Engineer: The target is the UPF0260 protein A9G10_11150 from Pseudomonadota: MIEPFWKGKTLDQLSDDEWEQLCDGCGQCCLNKLMDEDTDEILYTNVACNLLDANTCQCKHYANRFKYEPDCIKLTRENLLTIEWLPLSCSYRYFQKNGELPEWHPLIAGNKKLMHELKISVKNRIVYEKDVICWEDHII

The starting minibinder is: VEIEVRDRTVIFRTRRGRVEVPLADIDPLYLRMNHRGVYILIRLKNGKVLEVPDDGPGSRALMRRFFVFLKRVLREDRRRVRLRAQ

Computed backbone of the complex, before any changes:
């Protein structure tokens, strides 16, 4: 087989294993978002859950404890459209809109290097909730 | 969590107690959202930050309604202050 497993498929046609492989691992889903009082706009921050590993962009709790946090936003085909604060760069949204993965996606680029260089991921670009003094300084 | 506005002051009643914040001191108000819940985040003019609830997650729907209510109250209060300054 020489075709990528996602080619010619919609999100609904992917197996659960294929679905999990589409995750780019950017870490942005673990960032806090603020809704502005004046505009109702979603403001994205670089403030992450205290358990996010800034280097790997993965949740330490999930990987290190065998504890599964329900609703640490496990994206599903069903809730993808209802999560209003999901980042615009999310590969699931990109795929749903375009039928393709972005060129920086690890499955296309062969590794995560381009994703990190383009600042799509949160790698080494976060602060933790415990360390925040002024939230506005962290709006990105 | 319960909310009341009286004499240009917002009063939050939580399980941990009563918090009173003058409307004039709020600058700004945000709704903060993460995987653990939804919170009202209040920055005071002195730089201090308050979060409501402070005693565990509240109802997501209720917190969104409180946020809408507070936005309306703050907008009206700020409008009145500006008119008096003219």
């Amino acid at each position: 087989m020489i075709e990528p497993f996602w080619k010619g498929k919609t999100l609904d046609q992917l197996s659960d294993d294929e679905w999990e492989q589409l995750c780019d691992g950017c870490g942005q889903c673990c960032l806090n978002k603020l809704m502005d009082e004046d505009t109702d706009e979603i403001l994205y921050t670089n403030v992450a859950c205290n358990l996010l590993d800034a280097n790997t962009c993965q949740c330490k709790h999930y990987a290190n404890r065998f504890k599964y946090e329900p609703d640490c936003i496990k994206l599903t085909r069903e809730n993808l459209l209802t999560i209003e604060w999901l980042p615009l760069s999310c590969s699931y949204r990109y795929f749903q809109k375009n039928g393709e993965l972005p060129e920086w996606h690890p499955l296309i680029a062969g590794n995560k290097k381009l994703m990190h260089e383009l600042k799509i991921s949160v790698k080494n670009r976060i602060v933790y909730e415990k360390d925040v003094i002024c939230w506005e300084d962290h709006i990105i | 969590v319960e909310i009341e506005v009286r004499d240009r002051t917002v009063i939050f009643r939580t399980r941990r107690g009563r918090v009173e914040v003058p409307l004039a001191d709020i600058d700004p108000l945000y709704l903060r959202m993460n995987h653990r819940g939804v919170y009202i985040l209040i920055r005071l003019k002195n730089g201090k930050v308050l979060e409501v609830p402070d005693d565990g997650p509240g109802s997501r729907a209720l917190m969104r309604r409180f946020f809408v209510f507070l936005k309306r109250v703050l907008r009206e209060d700020r409008r009145r202050v500006r008119l008096r300054a003219q």

Where do they meet?

Analyst: Binder residues 29 to 34 form a strand that pairs with the target strand around Lys33 and Met35. A binder helix faces target Glu37, Asp40 and Glu84, and a loop reaches target Cys49 and Cys72. None of these binders has been made or assayed; all structures and outcomes are predictions.

Engineer: Binder Phe67, in the helix, rests on target Met35 and Glu37. What does Phe67→Leu do?

Analyst: The calculation strongly disfavors it against the starting design, our running best. No reliable pose emerges, perhaps because leucine cannot fill the ring's space.

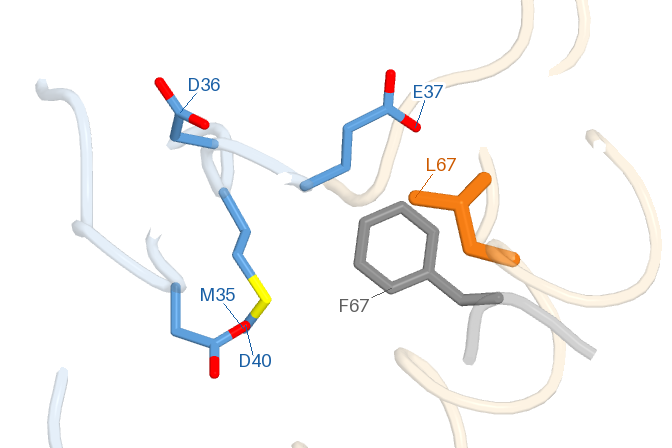
Phe67→Leu, with the old side chain gray, the new one orange, and target residues including Met35 and Glu37 blue. These views use one predicted model apiece and draw its polar contacts as dashes; only those that persist from model to model count as bonds in the text.

Engineer: And Leu41→Val, where a neighboring binder strand touches target Trp135?

Analyst: The calculation is indifferent. Valine only grazes the tryptophan, suggesting that close packing here is dispensable.

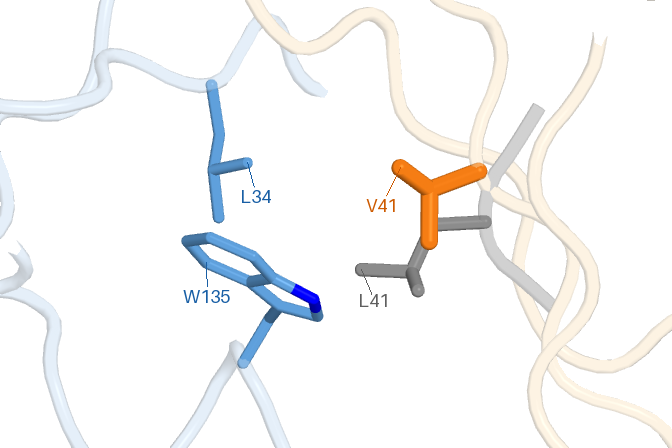
Leu41→Val beside target Leu34 and Trp135.

Engineer: Binder Asn34 ends the pairing strand and hydrogen-bonds to target Asn32. How does Asn34→Gln fare?

Analyst: It is heavily disfavored, with no dependable pose. The amide survives, so the extra length is the likely problem.

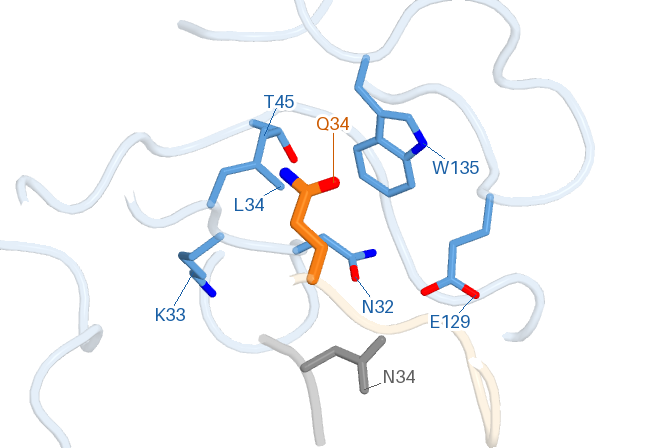
Asn34→Gln laid onto the earlier pose, near target Asn32 and Lys33.

Engineer: Binder Met33 pairs its backbone with target Lys33 and lies against target Met35. What about Met33→Gly?

Analyst: This variant is sharply disfavored and cannot be placed confidently. Glycine probably both removes packing and loosens the strand.

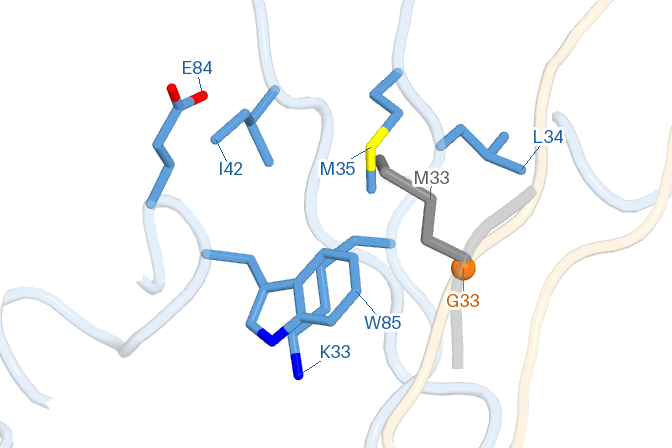
Met33→Gly with target Lys33, Met35 and Trp85.

Engineer: In the binder loop, Arg36 forms a salt bridge with target Glu129. What happens with Arg36→Leu?

Analyst: The calculation disfavors it. Leucine touches target Cys49, Glu69 and Cys72 but loses the bridge. A purely hydrophobic group may suit these acidic surroundings poorly.

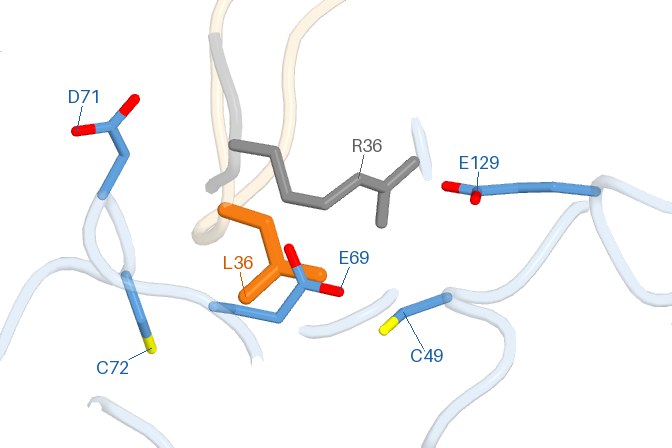
Arg36→Leu among target Cys49, Glu69, Cys72 and Glu129.

Engineer: On the binder strand, Arg32 hydrogen-bonds to target Asn32, lies against Leu34 and Trp135, and bridges to Glu129. And Arg32→Tyr?

Analyst: It is disfavored by a wide margin, leaving the pose uncertain. A rigid, neutral ring presumably cannot replace arginine's reach and charge.

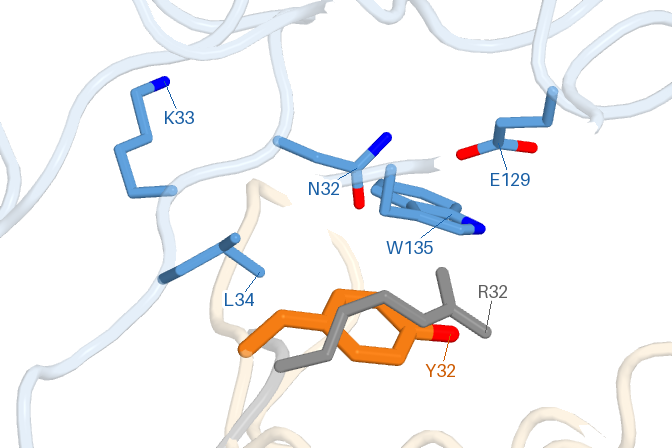
Arg32→Tyr with target Asn32, Leu34, Glu129 and Trp135.

Engineer: Back at the loop's bridge to target Glu129, what does Arg36→Lys give?

Analyst: A tie with the running best. Lysine keeps that bridge, adds one to target Glu69 and touches target Cys49, so either positive residue seems to serve.

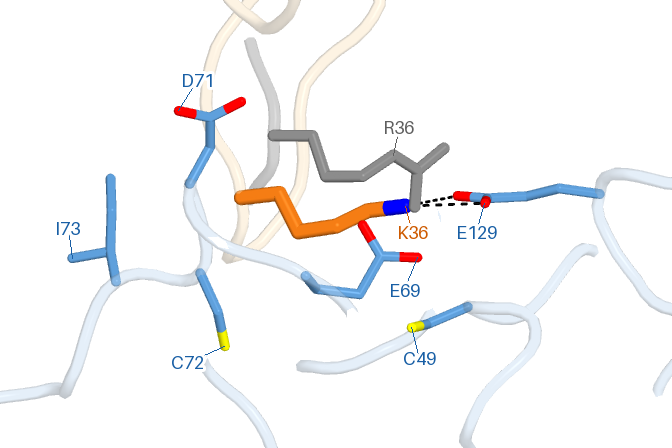
Arg36→Lys near target Cys49, Glu69 and Glu129.

Engineer: Arg75, in the binder helix, has no lasting target contact. Does Arg75→Lys matter?

Analyst: It is neither favored nor disfavored. Lysine also finds no steady partner, and a new contact between binder Arg36 and target Asp71 brings no evident benefit.

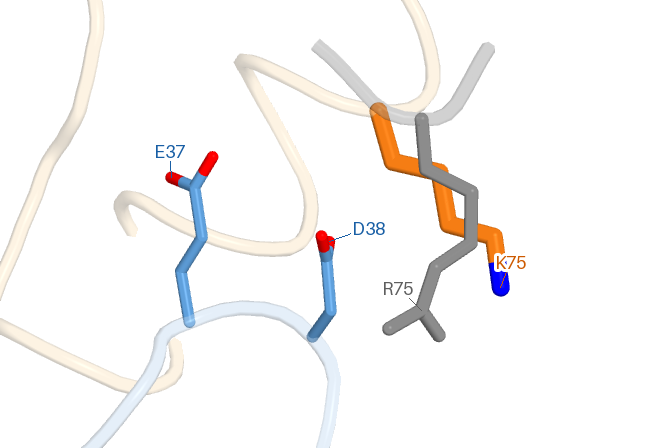
Arg75→Lys with target Glu37 and Asp38.

Engineer: Nearby, binder Lys71 touches target Glu37 and bridges to Asp40. What about Lys71→Arg?

Analyst: The calculation has no preference. Arginine preserves those interactions, which may explain the tie, although binder Arg75 gains hydrogen bonds to the target backbone at Glu37 and Asp38.

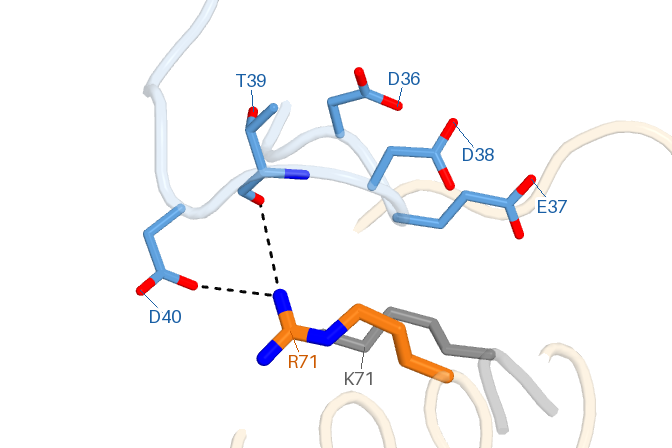
Lys71→Arg beside target Glu37, Asp38 and Asp40.

Engineer: How does Arg36→His fare, replacing the loop's partner for target Glu129?

Analyst: It comes out level. Histidine touches target Cys49, Glu69 and Cys72 without the bridge, just as leucine does. Since arginine, lysine and histidine all serve, polarity may matter more than the bridge itself.

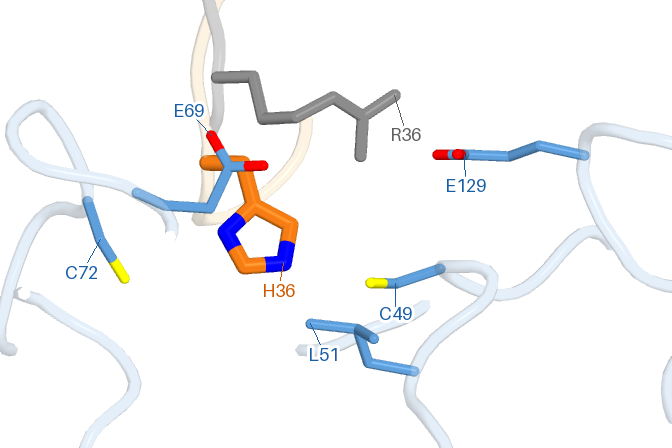
Arg36→His among target Cys49, Glu69, Cys72 and Glu129.

Engineer: And Asn34→Tyr, at the strand's hydrogen bond to target Asn32?

Analyst: The calculation strongly disfavors it and settles on no convincing pose. Together with glutamine, this suggests little room for anything larger than asparagine.

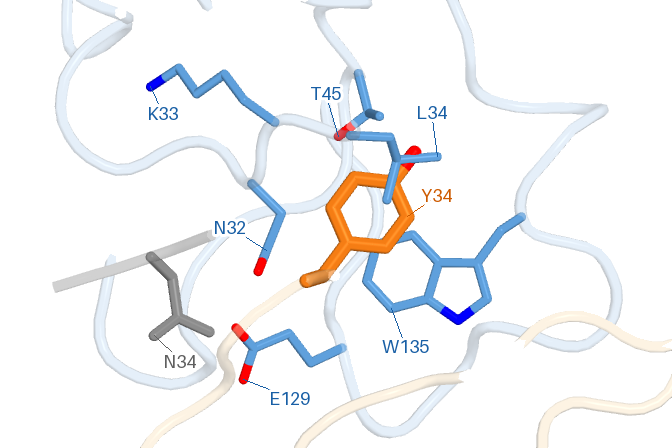
Asn34→Tyr laid onto the earlier pose, near target Asn32, Thr45 and Trp135.

Engineer: Binder Pro53 sits in a loop without a steady target contact. What does Pro53→Arg do?

Analyst: It is favored, and replaces the starting design as the running best. Arg53 has no stable partner either. Elsewhere, binder Arg60 and Arg75 hydrogen-bond to the backbones of target Asp71 and Asp38 respectively, while binder Asp55 approaches the like-charged Asp71. Any benefit seems indirect; the contacts do not clearly explain it.

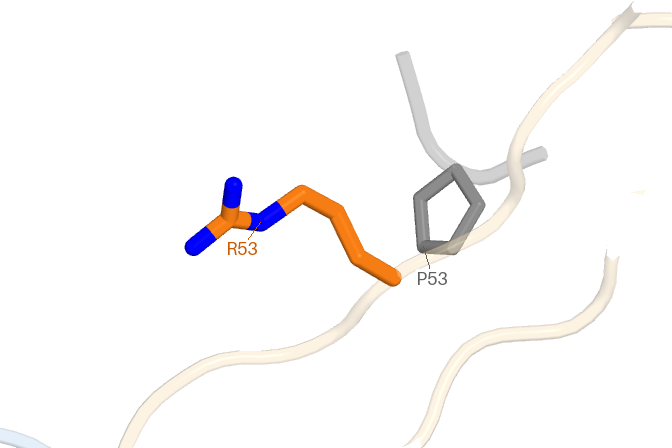
Pro53→Arg, with no target residue close enough to draw.

Engineer: With Arg53 in place, a variant combines Leu29→Asp, Arg32→Lys and Lys71→Arg. Binder Leu29 and Lys71 both touch target Glu37, while Arg32 reaches target Asn32, Leu34, Glu129 and Trp135. What follows?

Analyst: The combination is disfavored. The pose shifts, and target Met35 pairs with binder Met33 instead of Leu31. Binder Asp29 loses steady contact, Lys32 turns to target Asp36 and Leu43, and Arg71 bridges to target Glu37. The slipped strand pairing may be the cost, but no single substitution can be blamed.

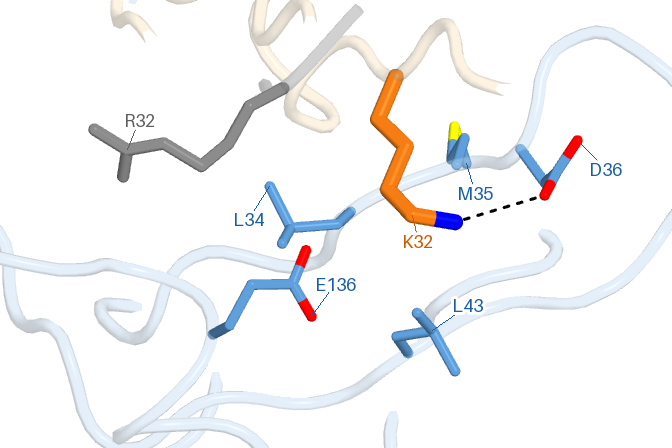
Arg32→Lys near target Asp36 and Leu43, with the old binder laid onto the new pose.

Engineer: In the running best, binder loop residue His35 touches target Cys30, Cys49, Cys72 and Trp85, and hydrogen-bonds to the backbones of Cys29 and Ile73. What about His35→Phe?

Analyst: The calculation favors it, so it joins Arg53 in the running best. Phenylalanine keeps the backbone bond to target Ile73 and nestles against Cys29, Ile73, Leu75 and Trp85. That largely hydrophobic patch plausibly suits a nonpolar ring.

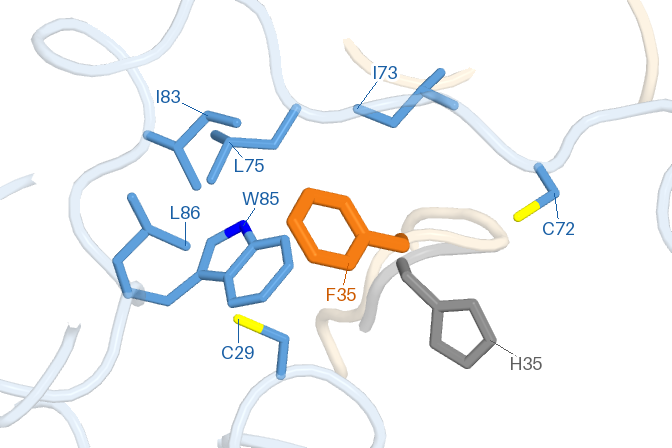
His35→Phe with target Cys29, Ile73, Leu75 and Trp85.

Engineer: Binder Leu31 and Met33 pair with target Met35 and Lys33, and Arg60 in the binder helix touches target Ile73. How do Leu31→Gln, Met33→Tyr and Arg60→Phe fare together?

Analyst: They are heavily disfavored and are not kept. No trustworthy pose remains. Disturbed packing along the strand is plausible, though the individual effects cannot be separated.

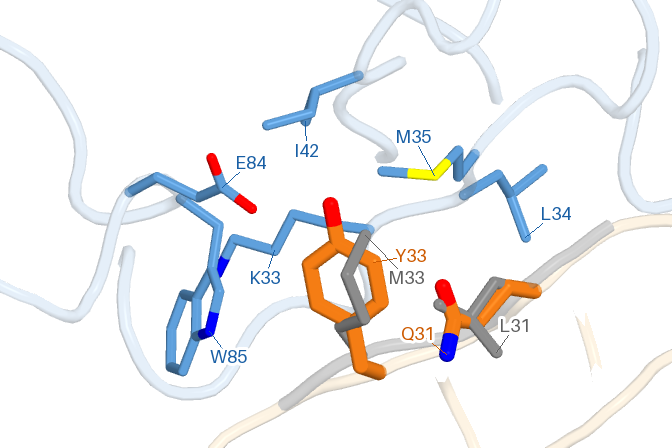
Met33→Tyr and Leu31→Gln near target Lys33, Met35, Ile42 and Trp85.

Engineer: What about Pro28→Lys, Phe35→Arg and Arg72→Gln? On the binder strand, Pro28 only brushes target Glu37 and Glu136; Phe35 occupies the hydrophobic patch, and Arg72 in the helix has no steady partner.

Analyst: This variant is favored and becomes the running best. Lys28 forms salt bridges with target Asp36 and Asp38. Arg35 lies against target Cys29, Cys30, Cys72 and Trp85 and adds a hydrogen bond to the Ile73 backbone, despite sitting near target Arg65. Gln72 has no steady contact. Binder Phe67 loses target Met35, and binder Arg78 loses its bridge to target Glu37. Better charge matching at the acidic edge may help, but no substitution is isolated.

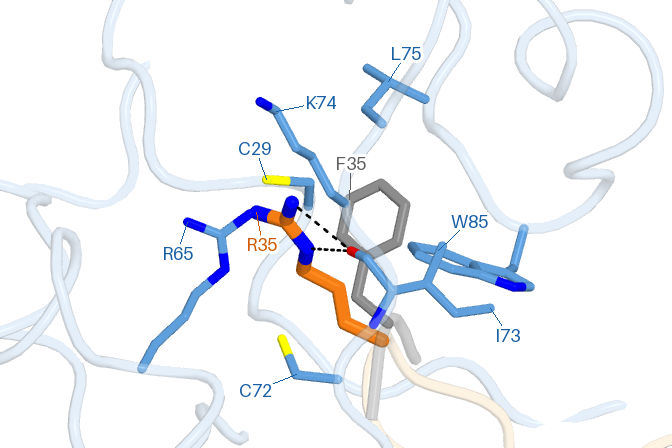
Phe35→Arg among target Cys29, Arg65, Cys72, Ile73 and Trp85.

Engineer: Which design is best overall?

Analyst: That one, carrying Pro28→Lys, His35→Arg, Pro53→Arg and Arg72→Gln. The calculation strongly favors it over the start and predicts its interface confidently: VEIEVRDRTVIFRTRRGRVEVPLADIDKLYLRMNRRGVYILIRLKNGKVLEVRDDGPGSRALMRRFFVFLKQVLREDRRRVRLRAQ

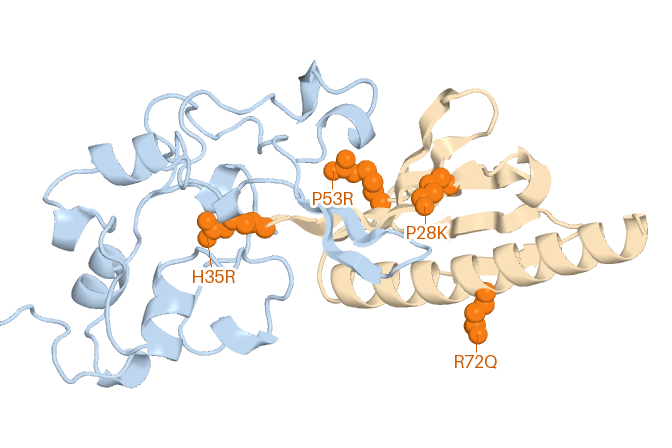
The final complex, with the target pale blue, the binder pale orange and side chains that differ from the start as orange spheres.

Engineer: So what does this target want from a binder?

Analyst: The predictions favor a strand paired along target Lys33 to Glu37, with hydrophobic binder residues Leu29, Leu31 and Met33, arginine at 32 and compact asparagine at 34, supported by phenylalanine at 67. Positive side chains at binder positions 28 and 71 complement the target's acidic stretch from Asp36 to Asp40. In the binder loop, position 35 appears to suit a large side chain that reaches target Trp85, and position 36 a polar or positive one. Arginine is favored over proline at 53 even without direct contact.

The predictions argue against enlarging binder Asn34, stripping Met33 to glycine, putting tyrosine at 32, placing leucine at 36 or 67, and combining substitutions that shift the strand pairing.